Scientist: The target is a YraN family protein from Sessilibacter corallicola, or possibly one domain of it. Where does our 92-residue minibinder sit?

Colleague: Against a helix and a nearby strand, whose edge pairs with the binder's third strand. All structures and effects here come from computation, not from experiment.

Scientist: Here is the target: MIDGKSAEAYALDYLCTQKLVFVEKNYRCRGGEIDLIMLDDSDLVFIEVKFRSYSGYGTAAEMVSVAKQRKIIHATQVFLANHTKYANFNCRFDVFAIEGKQKETMNVSWIKNAFLS

And the starting binder: DEERRRELREEYRRIFELARSGGGFFFFDKISGDNYFIVDYKDPAPNANRAIAVKVSKEDLKRLKELLSKAKTEEEEEELFELWFEIIYRNQ

Predicted structure:
């Protein structure tokens, strides 16, 4: 059964099969954090990984709360200030949602442009 | 029962067809050594990339690989769908 740590590893591996290029994971600053940062061609993609285990009935929320969006956007601004080589890249915020419906089956949703800055 | 199974089968057939026309099928090995069969599809509403990932036994993995490698006719693709659905249904 997949857990939260394995969910991030799964998301990274899956997105690499989709030709995204790894930049950074688990980026933290005061006031925010970003689960995954990847390149999709010339887009810099900031990815929130959401997970709900099989043991509970429910769905992984595909939406990110306004409060969490603000924290991700803040961490993005800090990241860009410290990595000026990306200054002219388009930035995009995606959600990668993993939902265990049964013991052995998962629903995966990759929502591009899930929210705007 | 038979009605529930038929309804689920129809749903998964729709997903299978979306994967054939615009998605993909592939195998995914995790650090834990678990094997997954992945059916990727694009959901037209909302515009989202989705996948069904099912953990598979070594026996099912071997059979899925065989069917996927030779699926060139409608009958061979039907065998692939039937095995996939059976694996999913018994995990219900």
């Amino acid at each position: 059964m997949i857990d939260g740590k394995s969910a991030e590893a799964y998301a990274l591996d899956y997105l690499c099969t989709q030709k995204l290029v790894f930049v950074e994971k688990n980026y933290r600053c005061r006031g925010g954090e970003i689960d995954l940062i990847m390149l999709d061609d010339s887009d810099l993609v900031f990815i929130e990984v959401k997970f709900r285990s099989y043991s509970g009935y429910g769905t992984a929320a595909e939406m990110v709360s306004v409060a969490k969006q603000r924290k991700i956007i803040h961490a993005t601004q800090v990241f860009l200030a410290n990595h000026t080589k990306y200054a002219n890249f388009n930035c995009r915020f995606d959600v990668f949602a993993i939902e265990g419906k049964q013991k052995e089956t998962m629903n995966v949703s990759w929502i591009k442009n899930a929210f705007l800055s | 029962d038979e009605e529930r199974r038929r309804e689920l089968r129809e749903e998964y057939r729709r997903i299978f067809e979306l994967a054939r026309s615009g998605g993909g099928f592939f195998f995914f090995d995790k650090i834990s050594g678990d094997n997954y069969f992945i059916v990727d599809y694009k959901d037209p509403a909302p515009n989202a990339n989705r996948a069904i990932a099912v953990k598979v036994s070594k026996e099912d993995l071997k059979r899925l690989k065989e069917l996927l490698s030779k699926a060139k006719t409608e009958e061979e693709e039907e065998e692939l769908f039937e095995l996939w659905f059976e694996i999913i249904y018994r995990n219900q």

The first step puts glutamate in place of the binder's Asp29, leucine in place of Ile31 and phenylalanine in place of Ala53. Only Ala53 has a steady contact, a backbone hydrogen bond with target Met106. What happens?

Colleague: The predicted effect is positive, making this the current lead. Phe53 keeps that bond and packs against target Tyr14, Met106 and Val108, while the other two make no steady contact. The ring plausibly covers a hydrophobic patch, though the substitutions share the credit.

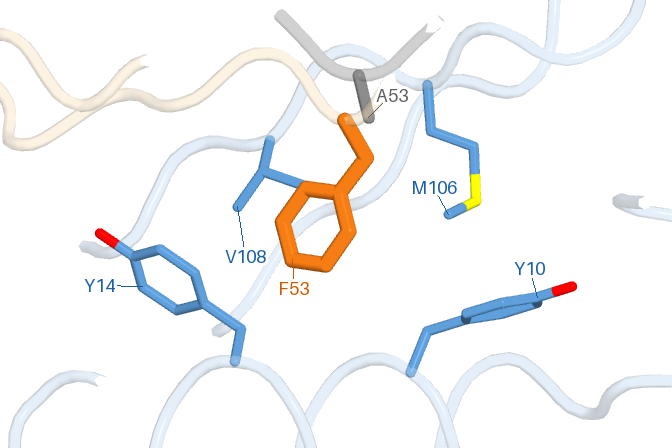
Phenylalanine in place of Ala53 near Tyr14, Met106 and Val108, with the old side chain gray, the new orange and target residues blue. Only one of the repeated predictions is pictured each time, with dashes for its possible hydrogen bonds; the discussion ignores those that don't recur across predictions.

Scientist: And glutamate in place of Ala51, which touches target Tyr14 and pairs with Val108's backbone?

Colleague: It scores far below the current lead, with no reliable binding mode. A larger, charged group probably fits poorly against those hydrophobic neighbors.

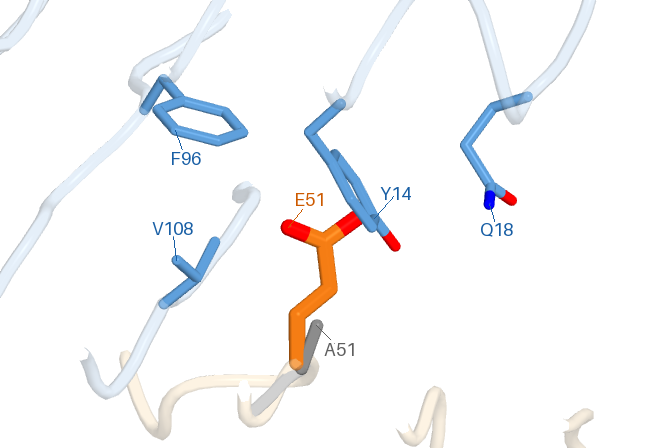
Glutamate in place of Ala51, overlaid on the earlier pose near target Tyr14, Phe96 and Val108.

Scientist: Proline in place of Asp40, a second-strand residue hydrogen-bonded to target Tyr14?

Colleague: That is predicted to be neutral, so the current lead stays. The bond disappears and the binder shifts, bringing its Glu29 and Leu31 against the target helix, which may compensate.

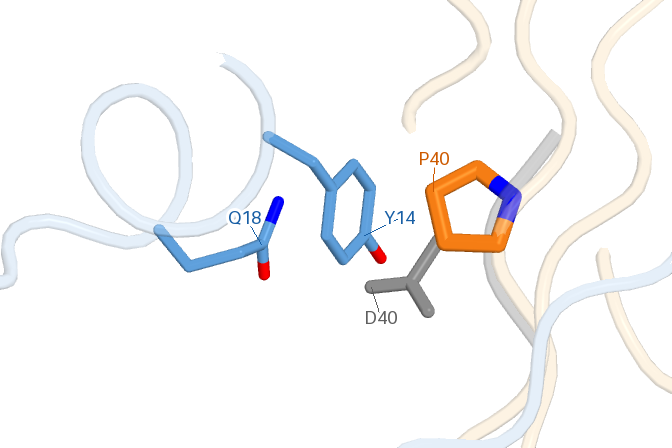
Proline in place of Asp40 near target Tyr14 and Gln18.

Scientist: On the same strand, Tyr36 packs against and hydrogen-bonds to target Tyr10. What about arginine in its place?

Colleague: It strongly outperforms in silico and becomes the current lead. Arg36 keeps both interactions and adds hydrogen bonds to the backbone of target Lys103 and Glu104. Its length and multiple donors likely let it bridge helix and loop.

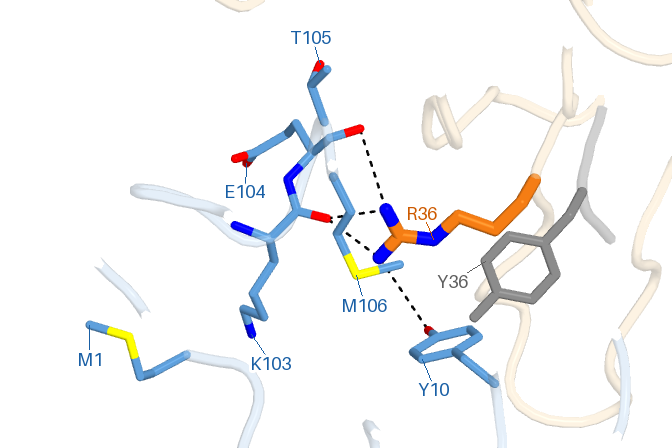
Arginine in place of Tyr36 near target Tyr10, Lys103 and Glu104.

Scientist: Next, tyrosine in place of Phe26, which touches target Thr17, and alanine in place of Phe53, which contacts Tyr10, Tyr14, Met106 and Val108?

Colleague: The predicted effect is strongly negative, and both are dropped. Tyr26 only grazes target Gln18, Ala53 no longer reaches Tyr14 or Val108, and the binder's Asp34 and Arg36 lose hydrogen bonds to Tyr10. Removing the ring is a likely contributor.

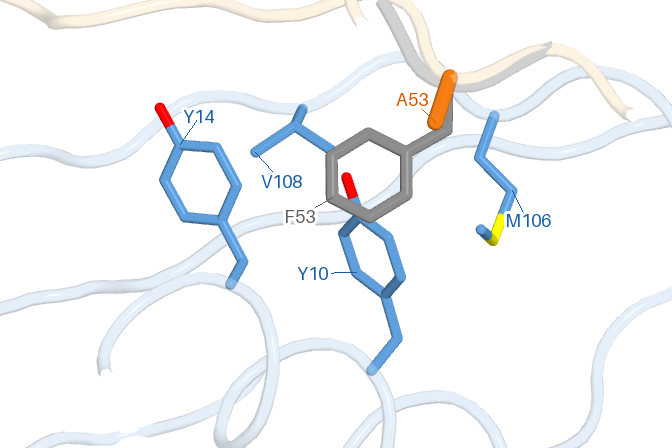
Alanine in place of Phe53 near target Tyr14, Met106 and Val108.

Scientist: Lysine in place of Ile52, which just brushes target Thr105, Met106 and Asn107?

Colleague: It underperforms badly in silico, without a dependable pose. Such light contacts don't explain that; perhaps isoleucine supports the binder's own strand.

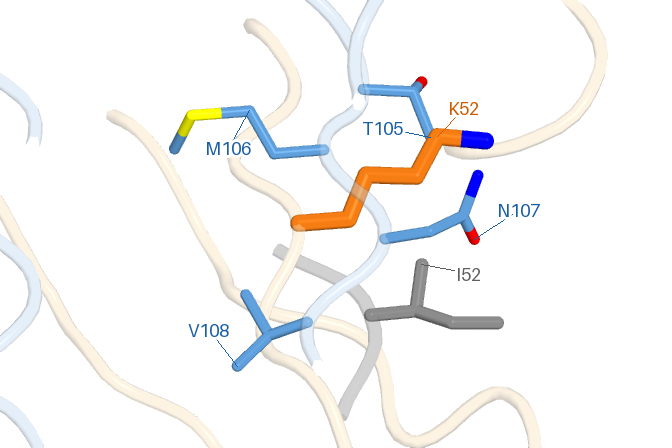
Lysine in place of Ile52, overlaid on the earlier pose near target Thr105, Met106 and Asn107.

Scientist: Now threonine in place of the bridging Arg36, tryptophan in place of Asn49 and isoleucine in place of Ala51. Asn49 pairs with target Trp110, while Ala51 pairs with Val108 and touches Tyr14.

Colleague: Together they are predicted to be highly deleterious, and no convincing complex emerges. Threonine is probably too short to bridge, and the larger residues may crowd the paired strands, but their effects can't be separated.

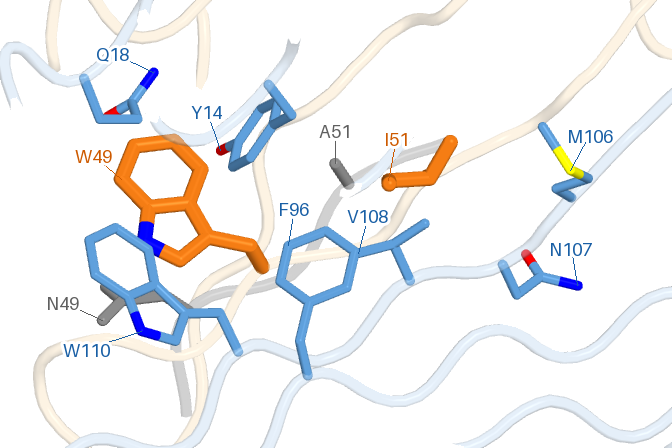
Isoleucine in place of Ala51 and tryptophan in place of Asn49, overlaid on the earlier pose near target Tyr14, Val108 and Trp110.

Scientist: Lysine in place of Phe26, still against target Thr17, with leucine in place of Arg50, which skims Val108 and Ser109?

Colleague: This scores well below the current lead, and its placement is uncertain. Those modest contacts offer little explanation.

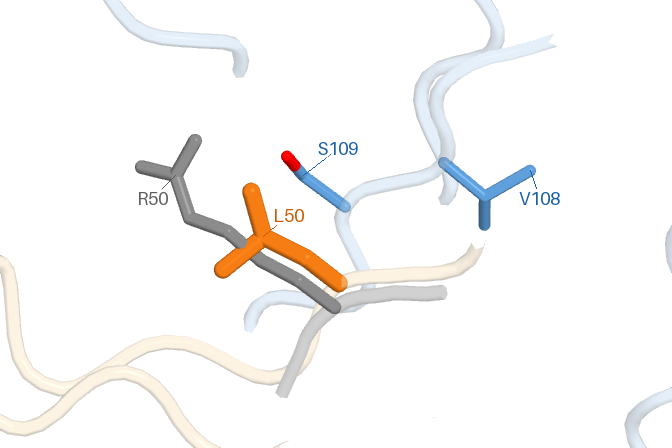
Leucine in place of Arg50, overlaid on the earlier pose near target Val108 and Ser109.

Scientist: What of alanine in place of Ser32, a loop residue without steady contacts, and glutamate in place of Asp40, now hydrogen-bonded to target Tyr14 and Gln18?

Colleague: The pair is predicted to be beneficial and becomes the current lead. Glu40 keeps those bonds. Ala32 nestles against target Ala9 and Tyr10, and its backbone bonds to Asp13. The binder's Glu29 and Leu31 also meet the helix, while Phe26 and Phe28 lose contacts. A closer fit there may be responsible.

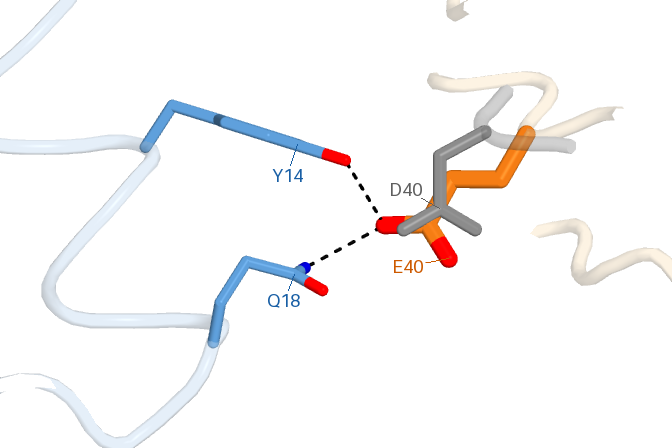
Glutamate in place of Asp40 near target Tyr14 and Gln18.

Scientist: Arginine in place of Glu11, in the binder's first helix, with no steady target contact?

Colleague: It underperforms in silico and isn't kept. Arginine makes no steady contact either, so the interface doesn't reveal why.

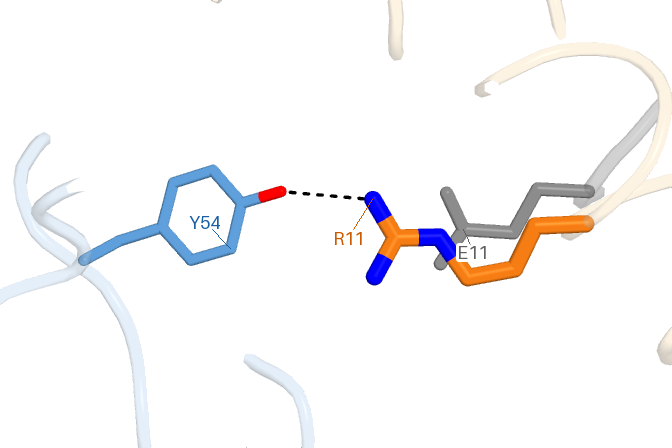
Arginine in place of Glu11, shown with target Tyr54.

Scientist: Valine in place of Ala48, which lacks steady contacts, and glutamate in place of Asn49, which pairs with and rests on target Trp110?

Colleague: That scores above the current lead and replaces it. Val48 packs against target Ile111, and Glu49 adds a salt bridge to Lys112 while retaining the Trp110 contacts. The binder's Asn47 now bonds with Lys112's backbone, so the gain may come from extending the strand pairing and its side-chain support.

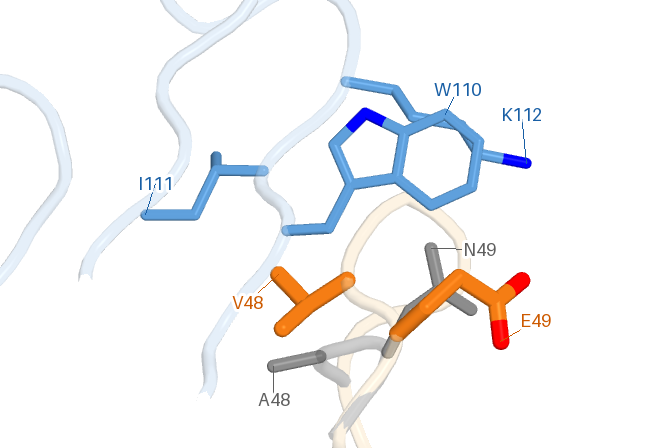
Valine in place of Ala48 and glutamate in place of Asn49 near target Trp110, Ile111 and Lys112.

Scientist: Asparagine in place of Glu40, which hydrogen-bonds to target Tyr14 and Gln18?

Colleague: The predicted effect is negligible, and Glu40 stays. Asparagine holds only the Tyr14 bond, suggesting that neither the charge nor the Gln18 bond is essential.

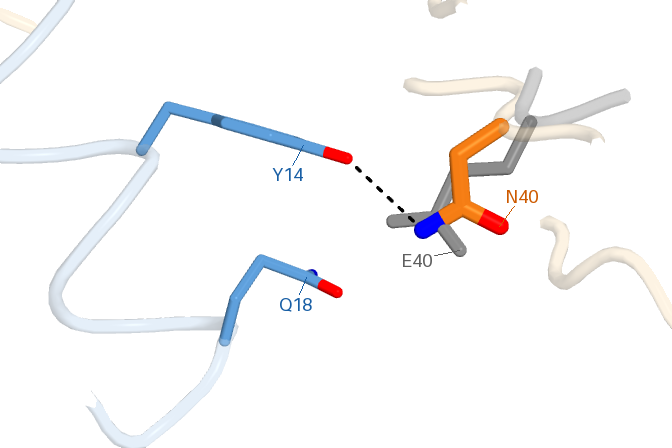
Asparagine in place of Glu40 near target Tyr14 and Gln18.

Scientist: Proline in place of Phe53, which covers target Tyr14, Met106 and Val108 and pairs with Met106's backbone?

Colleague: It is predicted to be severely deleterious, leaving no trustworthy pose. Proline lacks both the aromatic ring and a backbone NH, so packing and strand pairing probably suffer together.

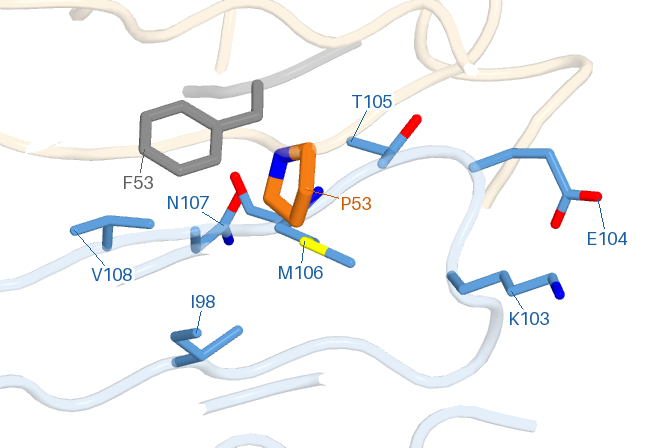
Proline in place of Phe53, overlaid on the earlier pose near target Met106 and Val108.

Scientist: And alanine in place of that Phe53, with asparagine in place of Glu49, the partner of target Trp110 and Lys112?

Colleague: The variant scores far below the current lead. Both positions keep their backbone bonds but lose their side-chain contacts, including the salt bridge. Strand pairing alone seems insufficient.

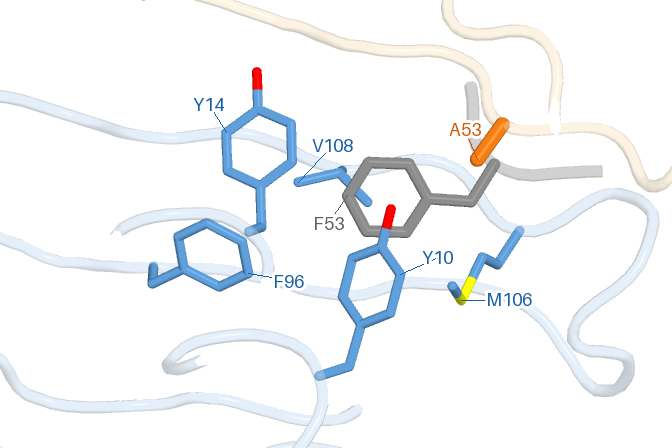
Alanine in place of Phe53 near target Tyr14, Met106 and Val108.

Scientist: Phenylalanine in place of Glu40, with its bonds to target Tyr14 and Gln18?

Colleague: The predicted effect is sharply negative. The ring touches Tyr14, but the binder shifts, and its Glu29 and Leu31 lose helix contacts. Since proline also gives up hydrogen bonding without a penalty, bulk is the likelier problem.

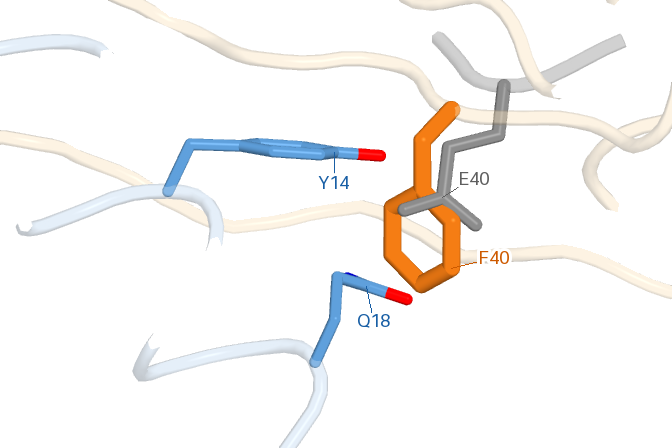
Phenylalanine in place of Glu40 near target Tyr14 and Gln18.

Scientist: Glutamine in place of Asn47, which bonds to target Lys112's backbone, and arginine in place of Lys55, which pairs with and rests on Glu104?

Colleague: They underperform heavily in silico. Arg55 preserves the Glu104 contacts, but Gln47 makes no steady contact. The extra methylene may spoil the geometry at Lys112, though neither substitution appears alone.

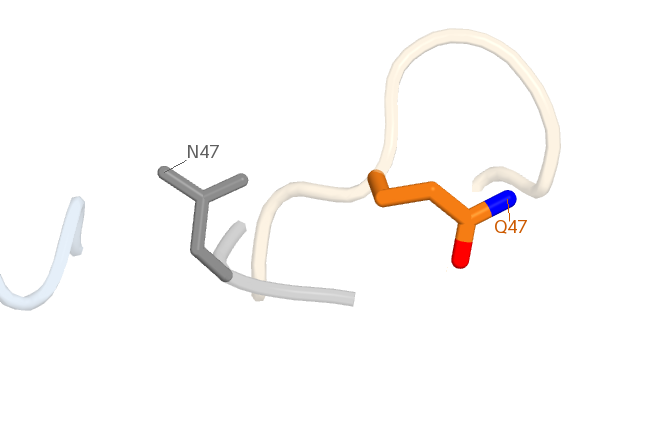
Glutamine in place of Asn47, with the old binder overlaid on the new pose and no target residue close enough to draw.

Scientist: Tryptophan in place of Glu29, which lies against target Thr17?

Colleague: That scores far below the current lead, with no credible docking arrangement. The large ring may not fit beside the helix.

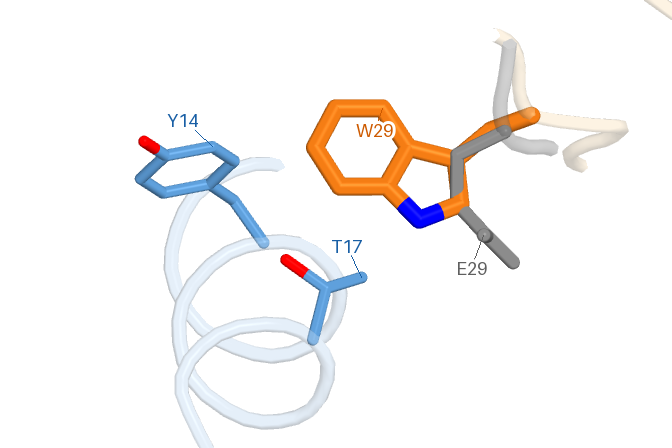
Tryptophan in place of Glu29, overlaid on the earlier pose near target Tyr14 and Thr17.

Scientist: Which design is best overall?

Colleague: The one from the step introducing Val48 and Glu49. It also carries Glu29, Leu31, Ala32, Arg36, Glu40 and Phe53, scores far above the start and has a confidently predicted interface: DEERRRELREEYRRIFELARSGGGFFFFEKLAGDNRFIVEYKDPAPNVERAIFVKVSKEDLKRLKELLSKAKTEEEEEELFELWFEIIYRNQ

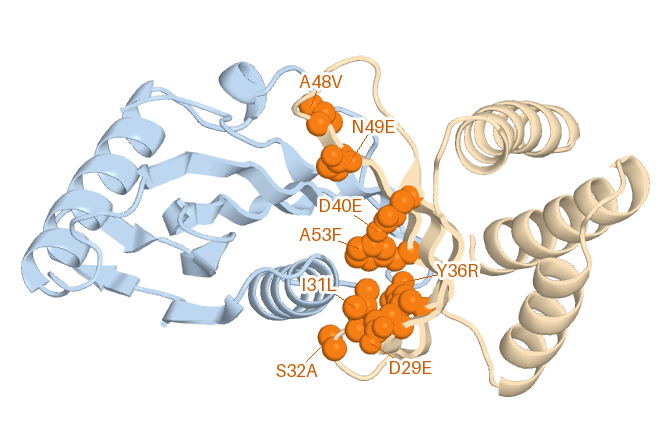
The final complex, with the target pale blue, the binder pale orange and side chains that differ from the start as orange spheres.

Scientist: So what does this target want from a binder?

Colleague: The predictions favor a strand that pairs with target Glu104, Met106, Val108, Trp110 and Lys112, backed by well-fitted side chains. Binder position 53 suits an aromatic ring over target Tyr14, Met106 and Val108, and position 36 an arginine linking Tyr10 to the loop backbone. Around target Ile111 and Lys112, they favor the binder's Asn47, Val48 and Glu49 as a group. Along the helix, the best design uses leucine at 31, alanine at 32 and glutamate at 29 and 40, though 40 tolerates smaller residues.

They disfavor large aromatics at 29 or 40, glutamate in place of the small Ala51, lysine at 52, and proline or alanine at 53.